# Editing a nanobody against a SnoaL-like protein

The target is a SnoaL-like protein from Nocardiopsis, or possibly one domain of it, and the binder is a 122-residue nanobody.

Target sequence: MTTTAESLHLYLTRYPKEMVSAAEDPEAVVDRYFTPDYMFLSDGVAQDRRRLLAHARAVRRKAPETDLEVQETVVEGRRVSARYTVRATINGRRMDTEIYMFGEMADDGRLSRLDQITRVLKRPTE

Starting nanobody: QVQLVESGGGLVQAGGSLRLSCAASGSNLGELRYGWYRQAPGKQRELVAVIESEGKIFYADSVEGRSTISSDNAKNTVYLQLSSLKPEDTAVYYCNAGYDDFFWMTPPYPYWGQGTQVTVSS

This is the structural model for those sequences.
């Protein structure tokens, strides 16, 4: 049985790498981390399943290298929040993005709600 | 700093067409990729069309076959041609600029215009 804190940790540190990896279909990854009727807003834009899968497929073709750093988390019952940084390299160009998220986990450890904002810390030309 | 200004919205009857424009100004514009989004009252902002990496275009299901996104790099302007408009297309349409070549799981959406209203009457 995975605790909410453990589920959050897996989402923050494993999901990003799994989505861009060729090791398994992105459909399987989304279903592992999100409930079927999830709601996901990023910078105010809805991220439905079709959009998430299209993004993942596009990024996978570029074989990105990713690194993650979790700065802080808060867990209260099923409600979660985090601040973390994703560092991605595609075609020799680097982008570092800080993410602030709030979410809610279902009893099985999948996200049922995710609302995040992003801040670019390092632009691709730097 | 990047500024985006949308124009071309208005009132149109169902079945009609509109061409929306987004003029970009600021620094480092050549690094940005552009997309169109919309938000109807009481709904979340949703994708309409975006130019993905390597020039591929992604259209939302709701507008596929009825929209065309294009750009004029000399004018730093991106366009959205909407046709066969329906009352359900009524929304504020927003231009967005982001680092599309570097989105990894969910792209950042750092620059937004103020939006242009499209209203489709029956």

All structures here are predicted, and every effect on binding is a computational judgment of the modelled interface rather than a measurement. Residues are numbered sequentially along each chain, without an antibody numbering scheme.

The starting design makes much of its contact through CDR3. Its Y99 and F102 lie against the target's M95 and P124, W104 against P16, T66 and V86, and F103 and P107 against H55. CDR2 faces a positively charged helical stretch of the target that includes R50, R51, R61 and K62, while the framework's Y37 and W112 rest on the target's V45.

Round 1. The edits K56R, F58W, F102L and T106D together are predicted to be severely detrimental to binding. The variant has no reliable pose, so only the old contacts offer clues. The binder's F58 lay against the target's R50, R51 and A54, F102 against I90, R93, M95 and P124, and T106 against F40, S42 and Q47. Changing their size or charge could spoil those fits, and R56 keeps a positive charge where K56 neighbored the target's R61. No single edit can be blamed.

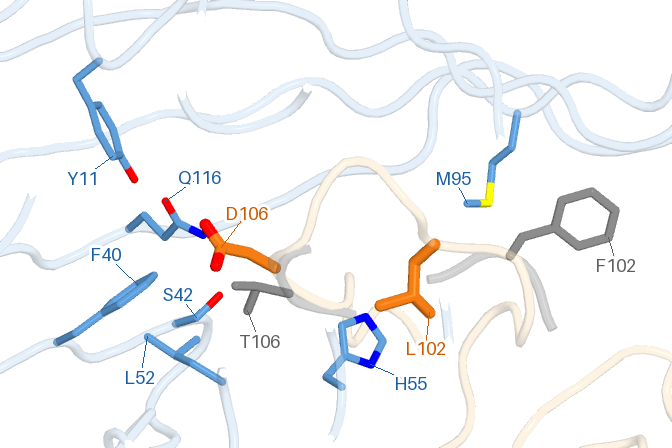
F102L and T106D near the target's F40, S42, H55 and M95, with old side chains in gray, new ones in orange and target residues in blue. Here and below, any dashes link polar atoms that lie close in one sampled model; the text counts only contacts that most of the models share.

Round 2. With Y99R and F103I, the predicted grip on the target loosens sharply. Again the model cannot place the binder with confidence. Its Y99 had rested on the target's M95, V120, R123 and P124, and F103 on H55. An arginine may be unwelcome on a largely nonpolar patch beside another arginine, though the loss of either ring could matter.

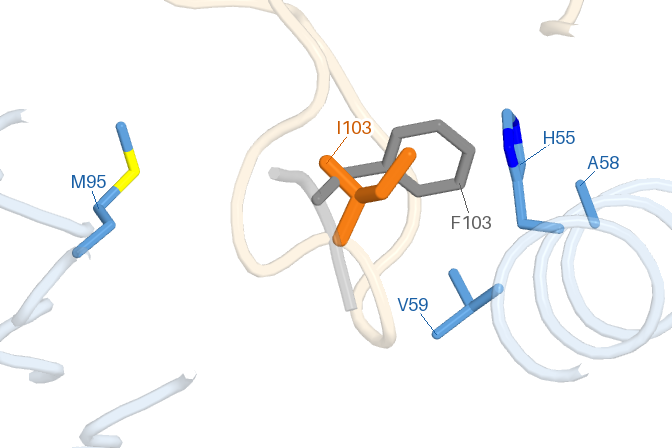
F103I with the target's H55, A58, V59 and M95.

Round 3. If Y99V, F102P, F103G and W104T go ahead, the starting design is expected to remain the better binder. Four aromatic side chains in CDR3 become small ones. V99 retains only the target's M95, P102 sits on A88 and I90, and G103 makes no lasting contact. T104 gives up the packing on the target's P16, T66 and V86 for a backbone hydrogen bond to H55. The pose shifts and several framework contacts disappear, suggesting that too much packing has gone at once.

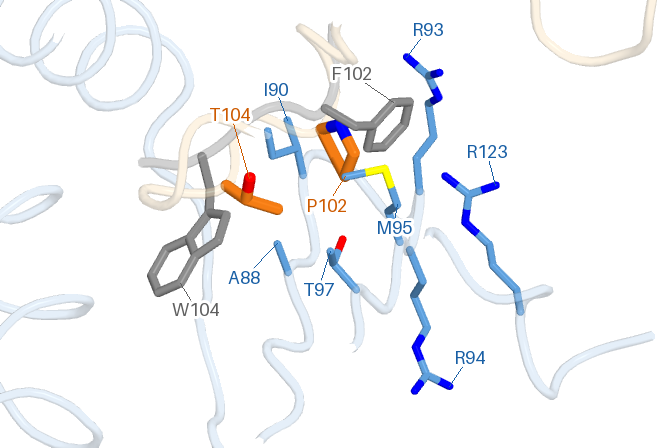
W104T and F102P with the target's A88, I90, R93, M95 and T97.

Round 4. For binding, the combination of N28H, Y99D, D101N and P108K is predicted to be highly detrimental. No trustworthy pose emerges. The binder's Y99 and P108 both touched the target's M95 and V120, nonpolar side chains that would probably make poor partners for the new charges. D101N also removes the charge that paired with the target's K62, while N28 had no stable contact to lose.

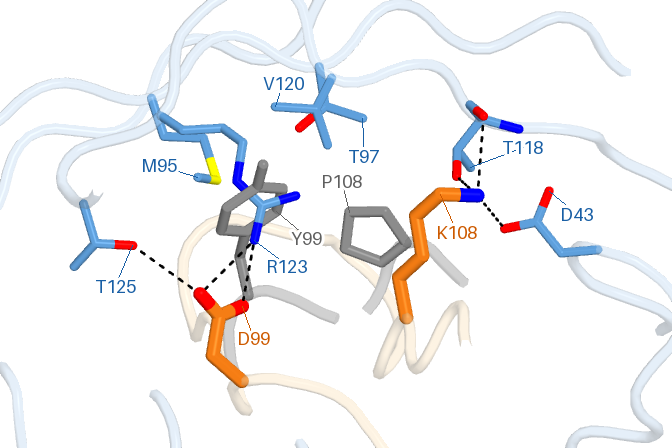
P108K and Y99D with the target's D43, M95, V120 and R123.

Round 5. D100E and F103G tighten the modelled grip. The binder's D100 only grazed the target's K62, but the longer E100 forms a salt bridge with R51 and both packs and hydrogen-bonds against H55. G103 replaces a ring resting on that histidine with a backbone hydrogen bond to it. The edits may cooperate, with glycine making room for glutamate. Although the binder's D101 loses its salt bridge to the target's K62, this becomes the best design so far, and both edits carry forward.

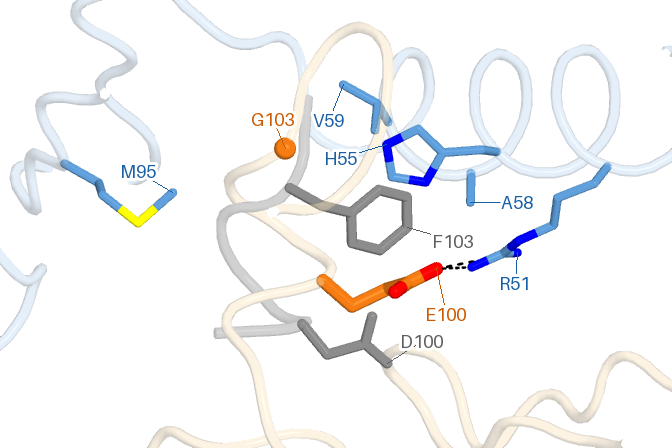
F103G and D100E with the target's R51, H55, A58 and V59.

Round 6. Add F102W and T106F, and the best design so far is predicted to stay the better binder. W102 touches the same target residues as the phenylalanine did: I90, R93, R94, M95 and P124. T106 only brushed the target's S42 and Q116 in this comparison, whereas F106 reaches Y11, Y15, F40 and Q116. The added contact does not explain the setback, though the larger rings may crowd the loop.

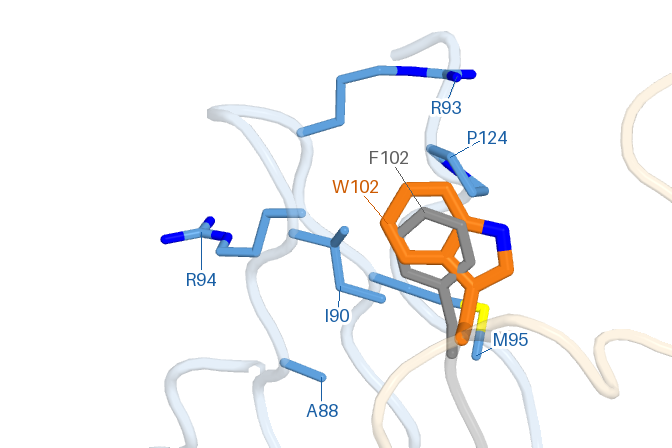
F102W with the target's I90, R93, R94, M95 and P124.

Round 7. On its own, D101G is computed to be detrimental to binding. The aspartate only skimmed the target's V59, K62 and I90, and the glycine skims just I90. Nearby, the binder's F102 loses the target's R94, and M105 trades packing on P16 for a backbone hydrogen bond to H55. The aspartate may help hold the loop's shape, or offer a useful negative charge near the target's K62.

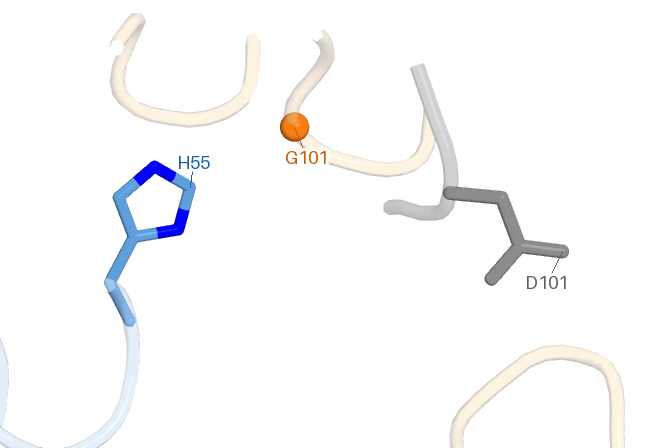
D101G near the target's H55, with the old binder laid onto the new pose.

Round 8. The predicted grip of the G103R variant loosens. Glycine's backbone hydrogen bond to the target's H55 gives way to arginine packing on V86, and the pose moves. The binder's E100 gains a salt bridge to the target's K62, but F102 slides away from R93, R94 and P124 and picks up P64. A long side chain at 103 seems to dislodge its neighbor.

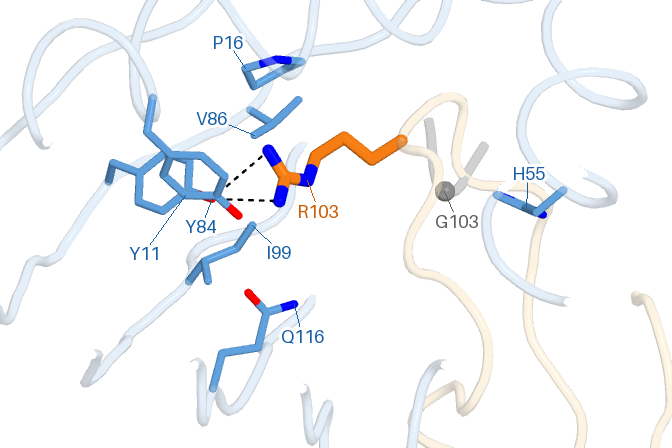
G103R with the target's P16, H55, Y84 and V86.

Round 9. If G103D and Y109F go ahead, the best design so far should still bind better, according to the prediction. D103 also gives up the backbone bond to the target's H55, and it puts a charge against the nonpolar M95. Y109 only lightly touched the target's D43 here, and F109, without the hydroxyl, holds no steady contact. Either edit could be responsible, but the result fits a preference for glycine at 103.

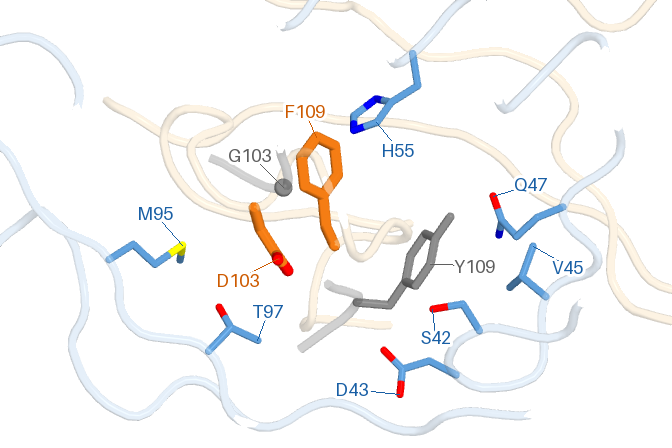
G103D and Y109F with the target's D43, Q47, H55 and M95.

Round 10. For binding, W104V is predicted to be beneficial. In the best design so far, the tryptophan packed only on the target's P16, whereas the valine nestles among P16, V20, T66 and V86. The framework's R45 also gains a backbone hydrogen bond with the target's G44. A compact, nonpolar side chain appears to fit this pocket better than a broad ring. The similarly sized threonine in round 3 was more polar and came with other edits. W104V is kept.

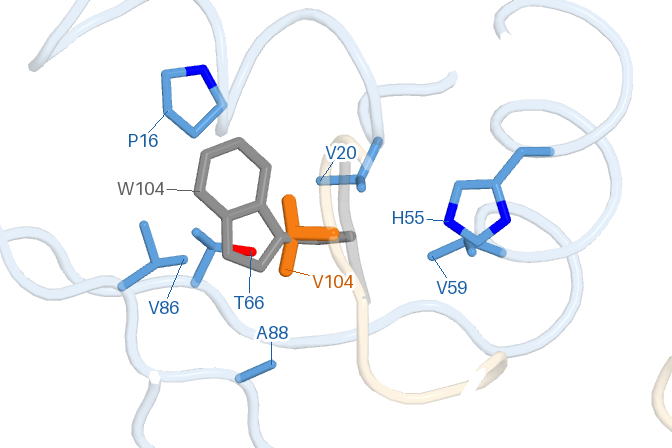
W104V with the target's P16, V20, T66 and V86.

Round 11. With E31I, M105G, T106S and P108V, the computed grip tightens. I31 exchanges a salt bridge to the target's R93 for packing on P124, and still touches T125. G105 replaces methionine's packing on the target's Y15, P16 and V86 with a backbone hydrogen bond to Y15. S106 lets go of the target's Q47 but keeps F40 and the hydrogen bond to Q116, while V108 keeps M95 and loses V120. The binder's residues 28 to 30 also gain hydrogen bonds to the target's E126. Smaller residues may let CDR3 settle more comfortably, but the credit belongs to the group, and all four edits stay.

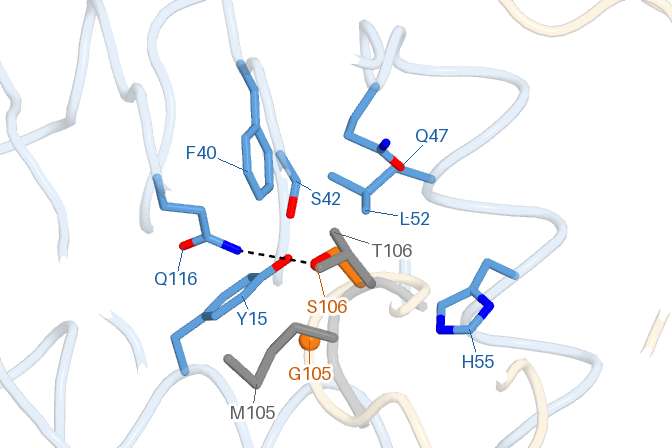
T106S and M105G with the target's Y15, F40, H55 and Q116.

Round 12. With L32Y and V50F in place, the best design so far is predicted to be outperformed. Neither leucine nor tyrosine at 32 makes steady contact with the target. V50 hardly reached the target's R51, but F50 packs against it, and aromatic rings are good partners for arginine. The binder's D101 regains its salt bridge to the target's K62, and P107 engages S42 and R51, while the CDR1 bonds to E126 disappear. V50F offers the more direct explanation, though it is not tested alone. Both edits carry forward.

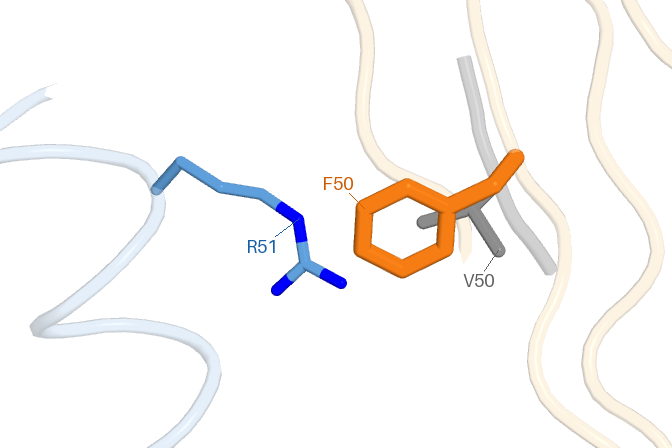
V50F with the target's R51.

Round 13. D101F and Y109K are predicted to be very detrimental to binding. By now the binder's Y109 lies across the target's S42, D43, V45 and Q47, with hydrogen bonds to D43, Q47 and R51. K109 abandons all of this for the target's V120. F101 loses the salt bridge to the target's K62 and meets H55 and T97 instead. The pose shifts, and the binder's F50 and E100 both leave the target's R51, so the damage appears to spread well beyond the edited sites.

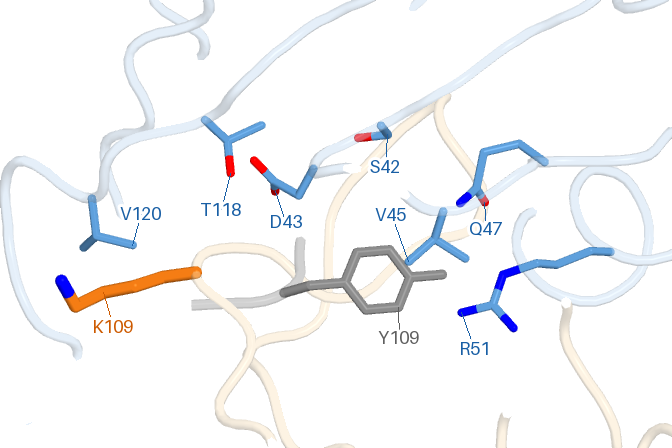
Y109K with the target's S42, D43, V45, Q47, R51 and V120.

Round 14. The modelled grip of the F102Y variant neither tightens nor loosens appreciably. Tyrosine covers the same target residues as phenylalanine: A88, I90, R93, M95 and P124. The binder's K56 gains some contact with the target's R61. The ring seems to do the work at 102, with the hydroxyl merely tolerated, and phenylalanine stays.

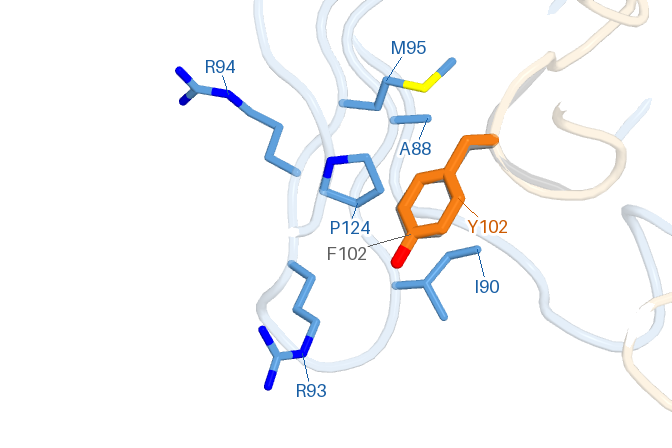
F102Y with the target's A88, I90, R93, M95 and P124.

Round 15. If F102Y goes in together with Y111E, the best design so far is expected to remain the stronger binder. Y102 again preserves its packing, and E111 turns a glancing contact with the target's R123 into a salt bridge. However, the binder's F50 loses the target's R51, and E54 loses its salt bridge to K62. Since F102Y alone was neutral, Y111E is the likely cause. Its new charge pair apparently does not repay the contacts lost elsewhere.

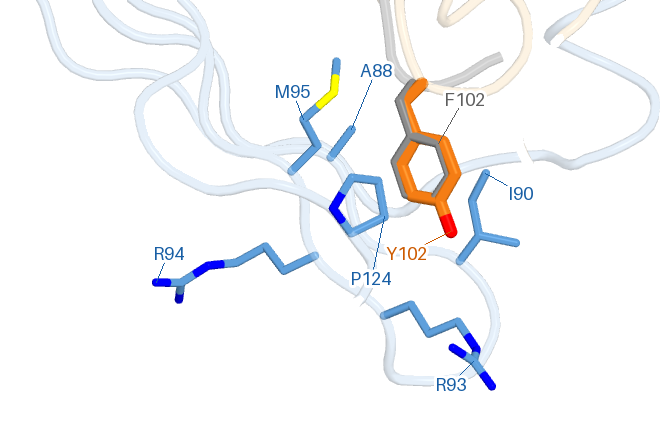
F102Y beside the target's A88, I90, R93, M95 and P124.

Round 16. For binding, R33D is predicted to be strongly detrimental. The binder's R33 sat near the target's R51, so reversing its charge might have replaced repulsion with attraction. Yet D33 finds no steady partner, and the pose shifts. The binder's F50 leaves the target's R51, while E52 and E54 lose their salt bridges to R61 and K62. R33's own target contact does not explain its value; it may help organize the binder's acidic loops.

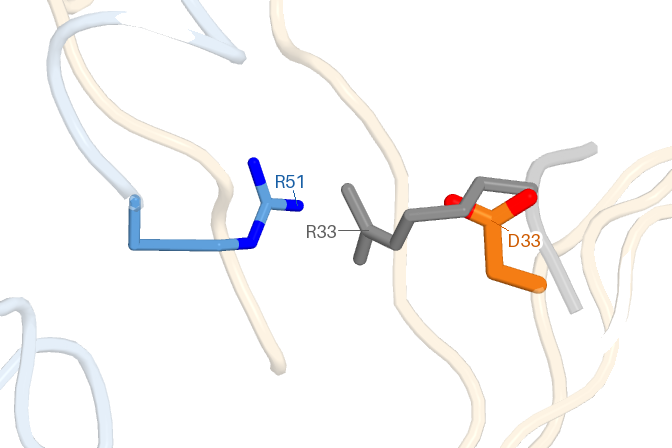
R33D with the target's R51.

Round 17. Y99L loosens the predicted grip. Tyrosine spanned the target's M95 and P124, while leucine reaches only M95. The binder's N28 and L29 recover bonds to the target's E126, but F50 loses R51 and D101 loses its salt bridge to K62. Nonpolar character alone seems insufficient at 99, where the ring's reach may steady the pose.

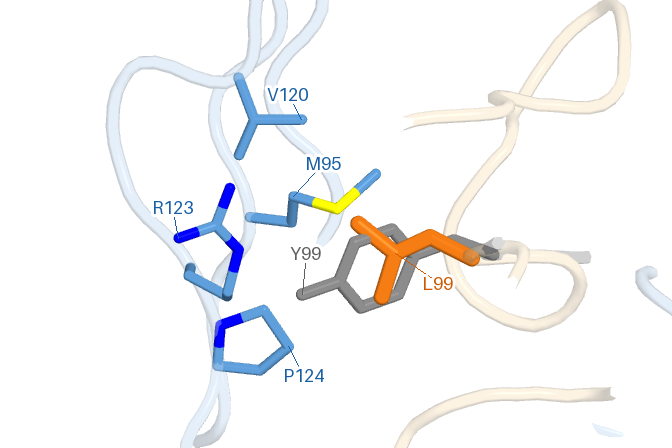
Y99L with the target's M95, V120, R123 and P124.

The best design overall comes from round 12 and carries E31I, L32Y, V50F, D100E, F103G, W104V, M105G, T106S and P108V. It is predicted to bind far better than the starting nanobody, with a confidently modelled interface.

Final nanobody: QVQLVESGGGLVQAGGSLRLSCAASGSNLGIYRYGWYRQAPGKQRELVAFIESEGKIFYADSVEGRSTISSDNAKNTVYLQLSSLKPEDTAVYYCNAGYEDFGVGSPVYPYWGQGTQVTVSS

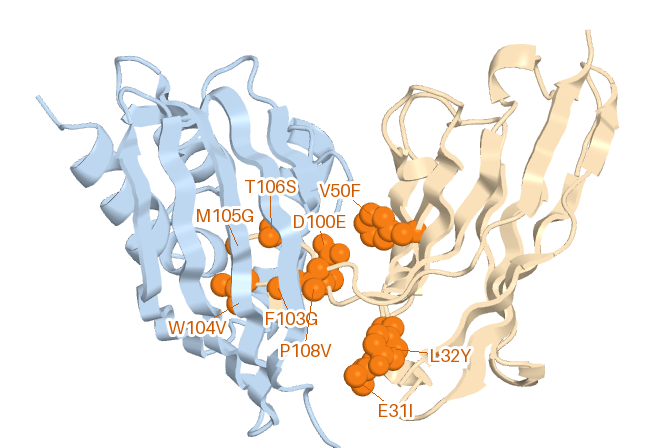
The whole final complex, with the target in pale blue, the binder in pale orange and side chains that differ from the start as orange spheres.

For this target, the predictions favor a CDR3 with aromatic anchors on either side of a run of small residues. The binder's Y99 and a phenylalanine or tyrosine at 102 cover the target's M95 and P124, while Y109 packs and hydrogen-bonds around D43 and Q47. Between them, the favored pattern is glycine at 103, valine at 104 for the target's P16, V20, T66 and V86 pocket, and small residues at 105 and 106 that bond to Y15, H55 and Q116. The evidence for 105 and 106 comes only from grouped edits.

Along the target's positive face, the models favor well-placed acids and rings. The binder's E100 and F50 meet the target's R51, D101 and E54 meet K62, E52 meets R61, and D61 and F58 meet R50.

The predictions argue against replacing Y99 or D101, putting a charged side chain at 103, or combining bulkier rings at 102 and 106. They also favor leaving R33 and Y111 alone, since charge changes that look attractive locally can cost contacts across the rest of the interface.